# Side-chain swaps in a nanobody against a CheY-like domain

The target is a CheY chemotaxis protein or CheY-like receiver domain from Parafilimonas: MPVFKKALFVDDDVIAINISERLLTFNGFAEEVVAKTDGEQAKAFLLHNKADLPDIIFVDLYMSIMSGVEFIKWLNTWQAKENLHVPVYVLSSSMSIDDFNLVSKHQISGYIVKPLTSGHLKEITTKHANKLHHFLKLY

The starting binder is a nanobody (VHH): DVQLVESGGGVVQPGGSLRLSCVASGYTSGINMMGWYRQAPGKEREKVAHIFSLGSILYADSAKGRFTISRDESKNTVYLQMNSLRPEDTAAYYCRADVELGGPYYWGQGTLVTVSS

Modelled complex:
């Protein structure tokens, strides 16, 4: 059984999208992967699908139309307004702290230097389970 | 709540090496990032190196090639190996842990590094 029902993957690199979709489904990470090639398309998707939102979002930091930074800023504001808590993972090709600084003041669930790997998916799965375990201990 | 305790600071001659350690306790399974910052006298605190729970490592330009961040098997102890130290590396070094990136974070109390002949 997949860990998540639906993942949203936002990246303007079609090859990266194809590889990541297969990685997520083959590893039993997500049942469905929705891919969008820019932040405006991802924003439109979320606004039109409020009744069936993705359970997890991956977004590339650098995109030509509505950048990853702009999308994350919008998403944080929108999720706060709607009382939503969908985890967001930022993908970057850069090992520079300067690039992380572009998003460091926004709420994100993780920052991954590309490529996305099965190891990353295992760690995300573990982190998701640990968050649930922590909250259940408070009952 | 996360508590952080740094160690390994000291006085060293130029060209020398030091290894800093930061031990996290408390809600450590919730940590998304641990990192090293430093603050020289009269200067603002600056980022040195970050290690994310997912394994990605980032360096400031000032640290590249001379400093290495790593962690133990538990991921609760983070190290900063500092090689080829220079007088301009003299600073208080602080460990930081972020539970949520862009959210709650915690500082250690710092460890002093002095590079002088």
């Amino acid at each position: 059984m997949p860990v998540f029902k639906k993942a949203l993957f936002v990246d303007d690199d079609v090859i990266a999208i194809n590889i990541s979709e297969r990685l997520l489904t083959f590893n039993g990470f997500a049942e469905e992967v929705v891919a969008k090639t820019d932040g405006e398309q991802a924003k439109a998707f979320l606004l039109h699908n409020k009744a069936d939102l993705p359970d997890i979002i991956f977004v590339d930091l650098y995109m030509s139309i509505m950048s990853g930074v702009e999308f994350i800023k919008w998403l944080n504001t929108w999720q706060a307004k709607e009382n939503l808590h969908v985890p967001v993972y930022v993908l970057s090709s850069s090992m520079s702290i300067d690039d992380f600084n572009l998003v460091s003041k926004h709420q994100i669930s993780g920052y991954i230097v590309k490529p996305l790997t099965s190891g990353h998916l295992k760690e995300i799965t573990t982190k998701h389970a640990n968050k649930l375990h922590h909250f259940l201990k408070l009952y | 709540d996360v508590q952080l305790v740094e160690s390994g600071g000291g006085v060293v001659q130029p060209g020398g090496s030091l290894r800093l350690s930061c031990v996290a306790s408390g809600y450590t399974s919730g940590i998304n990032m641990m990192g090293w910052y430093r603050q020289a006298p009269g200067k603002e605190r600056e980022k040195v190196a970050h290690i994310f729970s997912l394994g990605s490592i980032l360096y400031a330009d000032s640290a590249k090639g001379r400093f290495t961040i790593s962690r133990d098997e538990s991921k609760n102890t983070v190290y900063l190996q500092m090689n080829s130290l220079r007088p301009e590396d003299t600073a208080a070094y602080y460990c930081r842990a972020d539970v949520e990136l862009g959210g709650p974070y915690y500082w250690g109390q710092g460890t002093l590094v002095t590079v002088s002949s």

The site spans target helix residues such as Ile97, Phe100, Glu123 and Lys127, strand residues Tyr89 and Gly110 to Val113, and loop residues including Met95 and Ser104 to Ser109. Numbering is sequential along each chain, without an antibody scheme.

All structures and effects on binding here are computed, not measured. Each mutant is compared with the template, the best design so far.

## p.Asn32Leu

Asn32, in the binder's CDR1, hydrogen-bonds to target Lys127. Can a hydrophobic side chain take its place?

The swap is predicted to be severely damaging. The mutant finds no reliable pose, perhaps because leucine cannot supply that hydrogen bond.

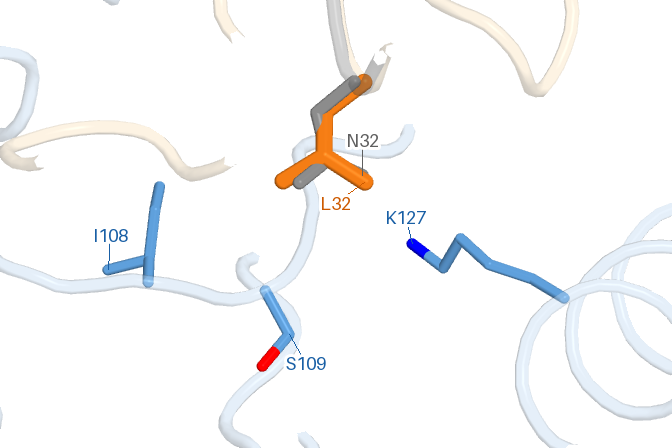
The p.Asn32Leu swap near target Ile108, Ser109 and Lys127, with the old side chain gray, the new one orange and target residues blue. These views use one predicted model apiece and draw its polar contacts as dashes; the text counts only contacts that most of the models share.

## p.Gly103Arg

Binder Gly103, in CDR3, has no lasting contact with the target. What does a long, charged side chain do here?

Arginine is predicted to be highly damaging, leaving the placement uncertain. Contacts offer no explanation, though the loop may need glycine's backbone freedom.

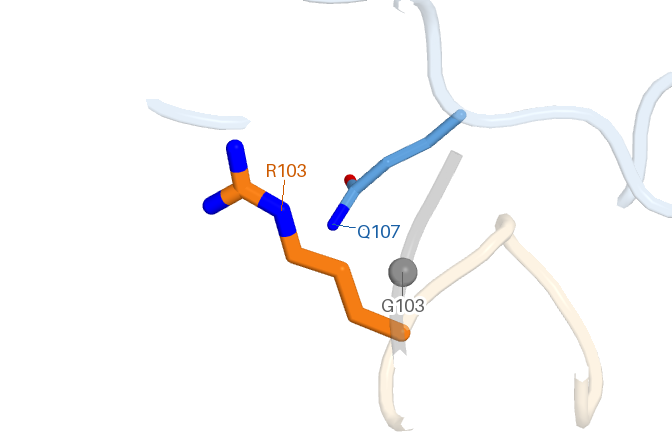
The p.Gly103Arg swap beside target Gln107.

## p.Ile57Thr

In CDR2, binder Ile57 only grazes target Met95. How does the smaller, more polar threonine compare?

It is predicted to be tolerated, and the template stays. Thr57 brushes target Met95 and Val113, so this position probably contributes little with either side chain.

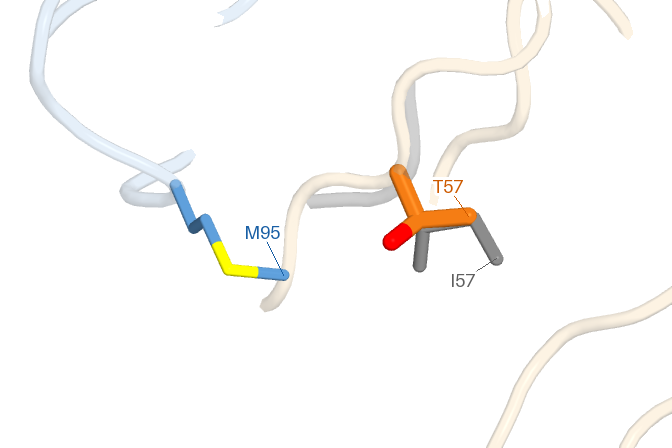
The p.Ile57Thr swap next to target Met95.

## p.Leu58Tyr

Binder Leu58, also in CDR2, nestles against target Met95, Ser96, Ile97, Phe100 and Tyr111. How does an aromatic ring fare there?

Tyrosine is predicted to be very damaging, and no dependable pose emerges. This largely hydrophobic patch may be too snug for a rigid ring with a polar tip.

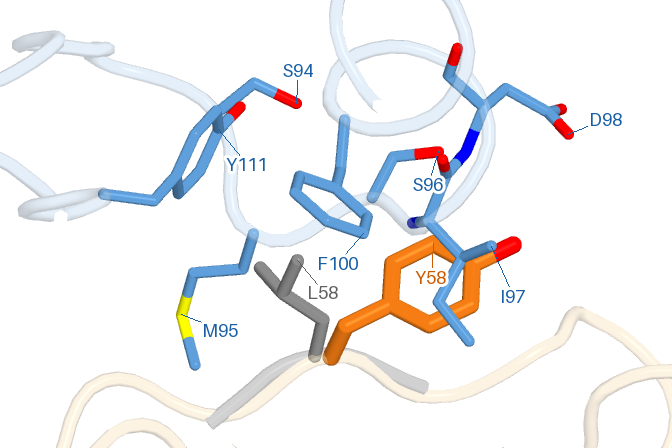
The p.Leu58Tyr mutant overlaid on the template's pose, near target Met95, Ile97, Phe100 and Tyr111.

## p.Leu101Phe

In CDR3, binder Leu101 lies against target Ile108 and Gly110 and shares a backbone hydrogen bond with Ile108. What happens with a larger hydrophobic residue?

On this template, the swap is predicted to be strongly damaging. The binder cannot be placed with confidence, possibly because the ring is crowded in this arrangement of the loop.

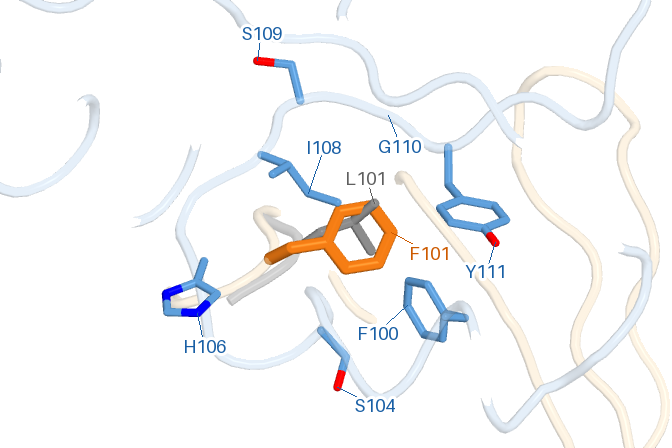
The p.Leu101Phe swap among target Phe100, Ile108 and Gly110.

## p.Pro104Gly

Binder Pro104, in CDR3, makes no steady target contact. What follows from exchanging the most constrained residue for the most flexible?

Glycine is predicted to be advantageous, and this mutant becomes the template. Gly104 has no steady contact either, but the pose shifts. Binder Asn32 now meets target Phe100, while binder Met33 and Phe52 reach target Ile97.

Binder Tyr27 leaves target His134, and the hydrogen bonds from binder Asn32 and Lys47 to target Lys127 and Asn101, respectively, disappear. A looser CDR3 may let the nanobody settle better onto the hydrophobic surface.

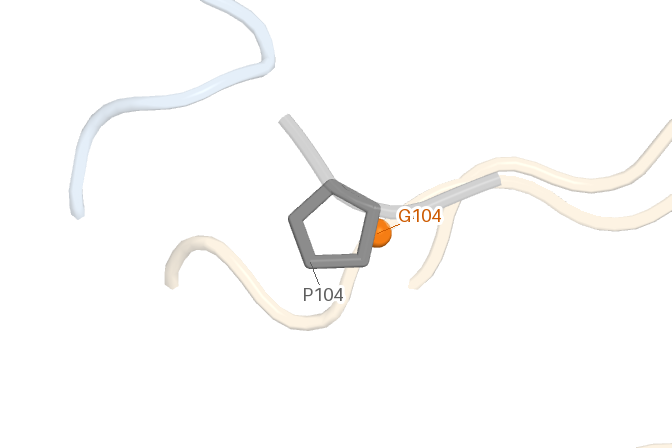
The p.Pro104Gly swap, with the earlier binder overlaid on the mutant's pose and no target residue near enough to draw.

## p.Phe52Trp

Binder Phe52, in CDR2, sits against target Ile97, Phe100 and Tyr111. How does a bigger ring system compare?

Tryptophan is predicted to be severely damaging, with no trustworthy pose. Phenylalanine probably fills the available space already.

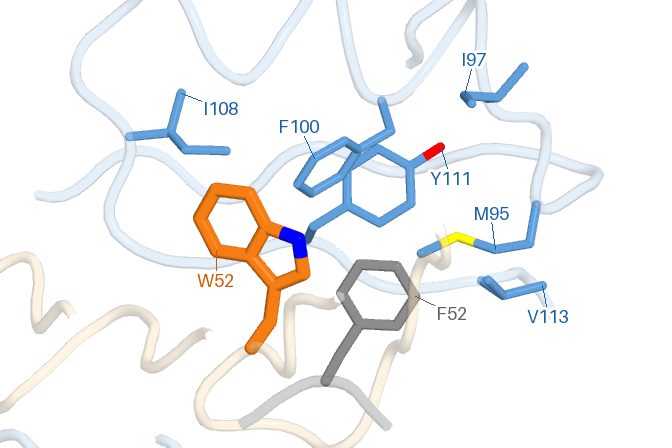
The p.Phe52Trp swap amid target Ile97, Phe100 and Tyr111.

## p.Asp98Gly

The binder's Asp98, in CDR3, rests on target Phe100. What if its side chain is removed?

The removal is predicted to be highly damaging, and the docking becomes uncertain. Aspartate may help shape CDR3 as well as touching the target.

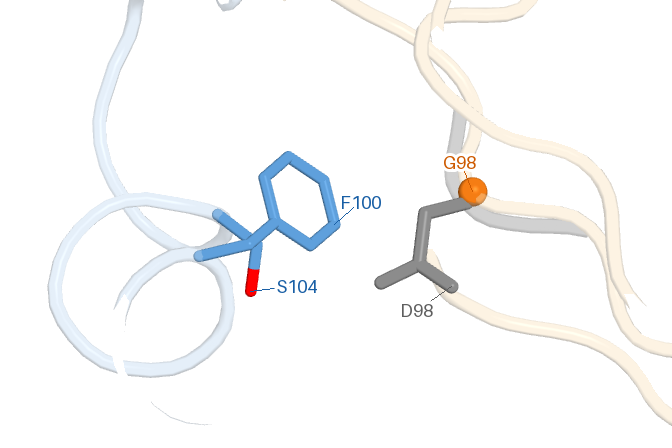
The p.Asp98Gly mutant overlaid on the template's pose, near target Phe100 and Ser104.

## p.Leu101Thr

In the current template, binder Leu101 leans on target Gln107 and keeps its backbone bond to Ile108. What does a small polar residue change?

Threonine is predicted to be tolerated, so leucine stays. Thr101 merely skims target Gln107 and lacks the backbone bond. Binder Gly102 and Ser56 lose hydrogen bonds to target His106 and His120, respectively, and binder Met33 leaves target Ile97.

New hydrogen bonds may compensate: binder Asn32 to the target's Ile108 backbone, and binder Arg96 to target Asn101.

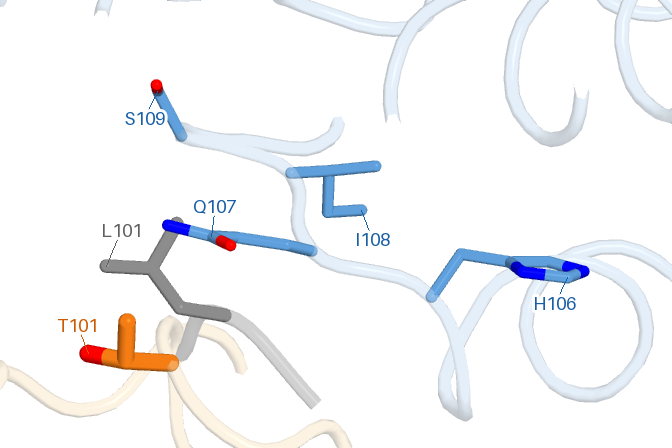
The p.Leu101Thr swap beside target Gln107 and Ile108.

## p.Asn32Leu with Gly104 present

Binder Asn32 now touches target Phe100 and has no bond to Lys127. How does leucine fare in this setting?

Here it is predicted to be advantageous, and the mutant, carrying p.Asn32Leu + p.Pro104Gly, becomes the template. Leu32 contacts target Phe100, Ile108 and Gly110, although binder Met33 loses touch with target Ile97.

The same swap was very damaging with Pro104 present. The shifted pose seems to have moved position 32 from a polar partner to a surface that suits hydrocarbon.

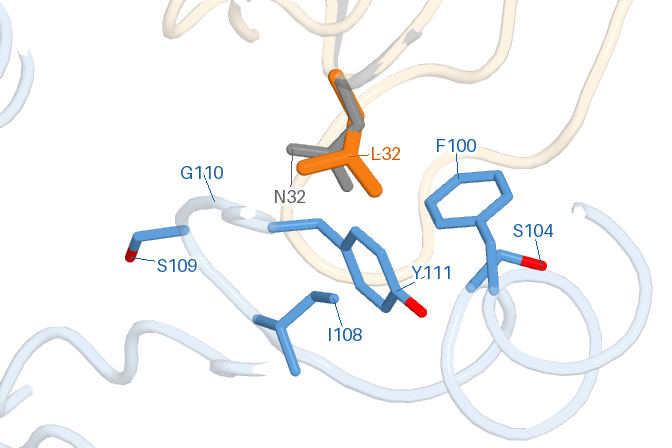
The p.Asn32Leu swap among target Phe100, Ile108 and Gly110.

## p.Leu101Phe with Leu32 and Gly104 present

Binder Leu101 now holds the target through its backbone bond to Ile108. What does phenylalanine do on this template?

This time it is predicted to be tolerated, though it is not carried forward. Phe101 lies against target Gln107 and Ile108, without the backbone bond. Since threonine was also accepted, position 101 appears permissive once the pose has shifted.

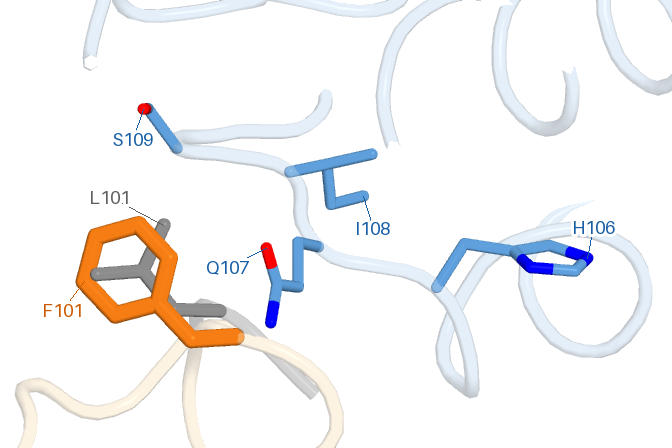
The p.Leu101Phe swap next to target Gln107 and Ile108.

## p.Leu54Tyr

Binder Leu54, in CDR2, tucks against target Tyr89, Ile112, Glu123 and Ile124. How does a ring bearing a hydroxyl compare?

The swap is predicted to be damaging. Yet Tyr54 keeps those neighbors, adds target Gly110, and hydrogen-bonds to Tyr89 and, through backbone, to His120. The contacts do not explain the decline, but burying a polar group may cost more than it returns.

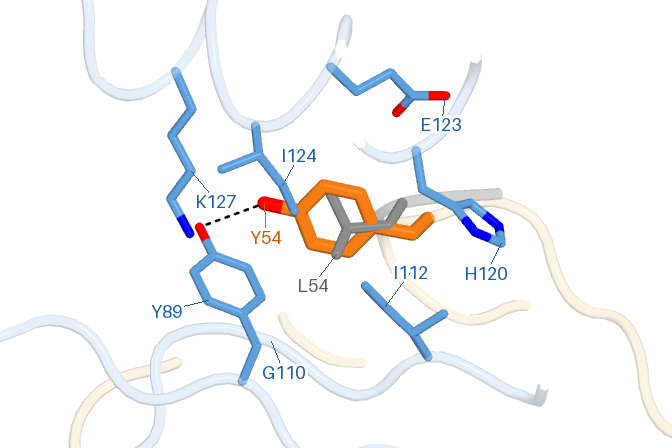
The p.Leu54Tyr swap amid target Tyr89, Ile112, Glu123 and Ile124.

## p.Gly102Asn

In CDR3, binder Gly102 forms a backbone hydrogen bond with target His106. What comes of adding a polar side chain?

Asparagine is predicted to be tolerated, leaving the template unchanged. Asn102 only brushes target Lys105. The His106 bond goes, as does the one between binder Leu101 and target Ile108, which suggests that neither is essential.

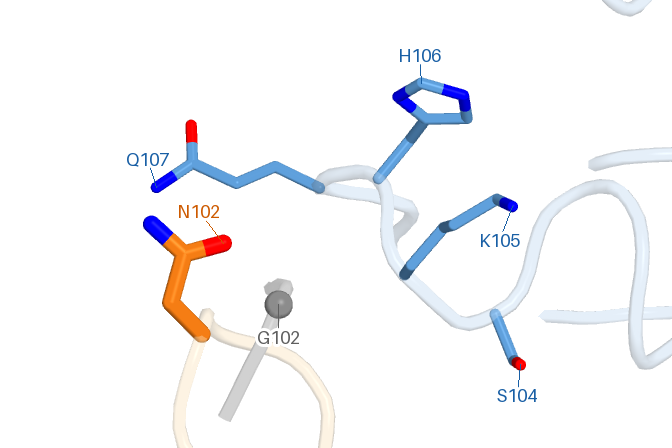
The p.Gly102Asn swap near target Lys105 and His106.

## p.Leu54Ala

Binder Leu54 spans target Tyr89, Ile112, Glu123 and Ile124. What happens when it shrinks to a methyl group?

Alanine is predicted to be tolerated, and the template keeps leucine. Ala54 contacts only target Ile112, so filling this space seems optional.

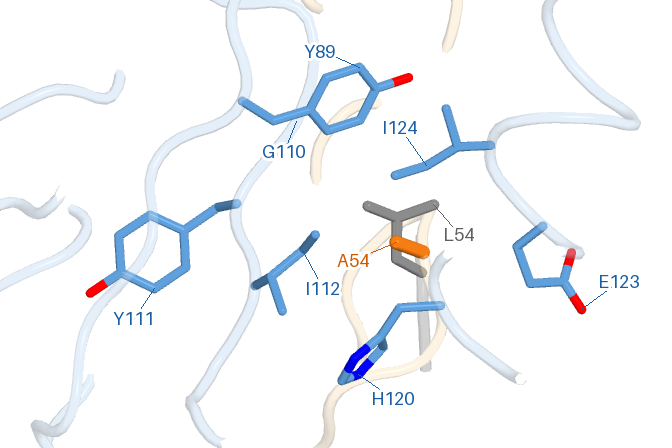
The p.Leu54Ala swap facing target Tyr89, Ile112 and Ile124.

## p.Asp98Trp

The binder's Asp98 lies against target Phe100. How does a large aromatic residue behave there?

Tryptophan is predicted to be severely damaging. Trp98 touches target Ile97 and Phe100 and hydrogen-bonds to Asn101, while binder Met33 regains target Ile97. In CDR2, however, Phe52 trades target Ile97 for Val113, Leu54 leaves target Ile124, and Ser56 loses its bond to the target's Val113 backbone.

With glycine also damaging, aspartate's particular size or charge may help keep the loops seated.

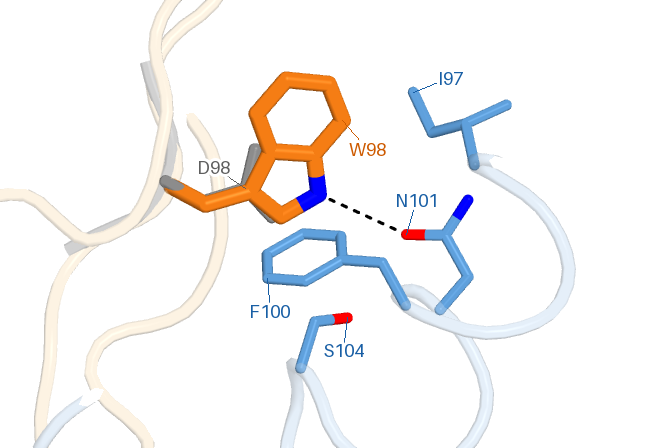
The p.Asp98Trp swap near target Ile97, Phe100 and Asn101.

## p.Ser56Trp

Binder Ser56, in CDR2, touches target Val113 and hydrogen-bonds to its backbone. What is the effect of trading the hydroxyl for a broad ring?

This trade is predicted to be damaging. Trp56 covers target Met95, Tyr111 and Val113 but lacks the hydrogen bond. Binder Leu54 exchanges target Ile124 for Gly110, and binder Leu58 leaves target Met95. The added surface apparently cannot replace a well-placed polar contact.

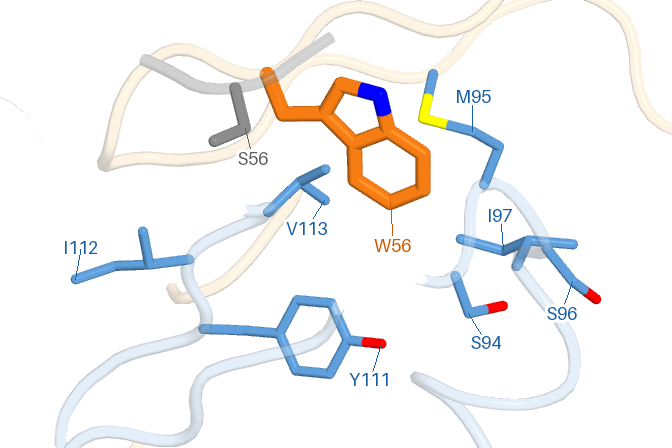
The p.Ser56Trp swap beside target Met95, Tyr111 and Val113.

## p.Ser56Val

Binder Ser56 supplies that hydrogen bond to the target's Val113 backbone. How does a compact hydrophobic residue compare?

Valine is predicted to be strongly damaging. Val56 meets target Met95 and Val113, but the bond is gone and binder Leu54 again leaves target Ile124. As both large and small replacements do poorly, the hydroxyl is probably what matters.

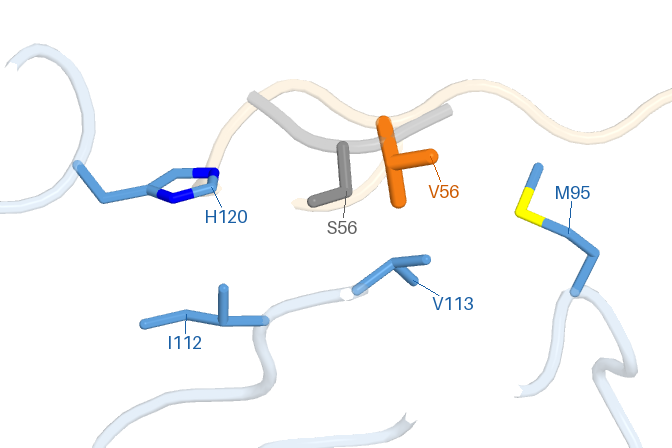
The p.Ser56Val swap near target Met95 and Val113.

## p.Leu54Thr

Binder Leu54 faces target Tyr89, Ile112, Glu123 and Ile124. What does a short, branched, polar side chain do here?

Threonine is predicted to be very damaging, and the model settles on no convincing pose. Lost bulk is an unlikely cause, given that alanine was tolerated. Threonine and tyrosine both bring a hydroxyl, which this largely hydrophobic patch may disfavor.

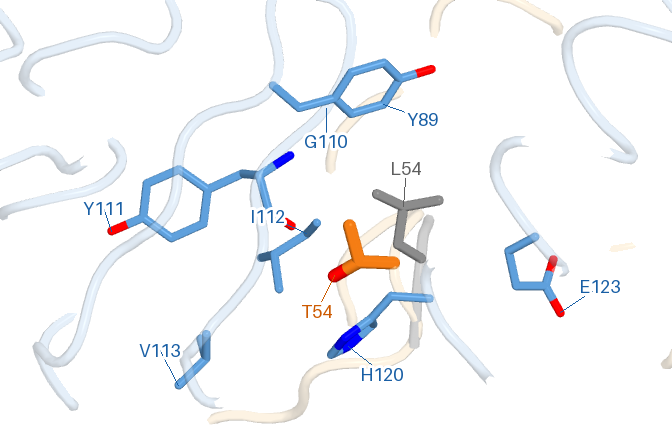
The p.Leu54Thr mutant overlaid on the template's pose, near target Tyr89, Ile112 and Glu123.

## What the target wants

The best design carries p.Asn32Leu + p.Pro104Gly: DVQLVESGGGVVQPGGSLRLSCVASGYTSGILMMGWYRQAPGKEREKVAHIFSLGSILYADSAKGRFTISRDESKNTVYLQMNSLRPEDTAAYYCRADVELGGGYYWGQGTLVTVSS

It is predicted to be strongly advantageous relative to the start, although its modelled interface is only moderately confident.

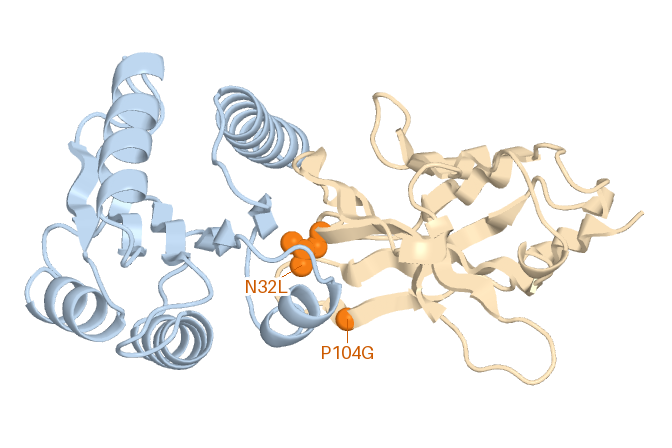
The whole final complex, with the target pale blue, the binder pale orange and the changed residues as orange spheres.

The predictions favor a hydrophobic center over target Met95, Ile97, Phe100 and Tyr111, covered by binder Phe52 and Leu58. They also favor glycine at binder position 104 and, with it in place, Leu32 against target Phe100, Ile108 and Gly110. Binder position 54 suits an apolar leucine or alanine facing target Ile112.

Among polar residues, they favor keeping binder Ser56, bonded to the target's Val113 backbone, and binder Asp98, beside target Phe100. Modelled salt bridges join binder Lys47, Lys75 and Glu100 to target Asp98, Glu123 and Lys127, respectively, but no swap tests them.

Binder positions 57, 101 and 102 have some latitude, with 101 showing it only after the pose shifts. The predictions argue against bigger rings at binder positions 52 and 58, hydroxyl-bearing residues at 54, hydrophobic replacements at 56, glycine or tryptophan at 98 and, on the starting template at least, arginine at 103.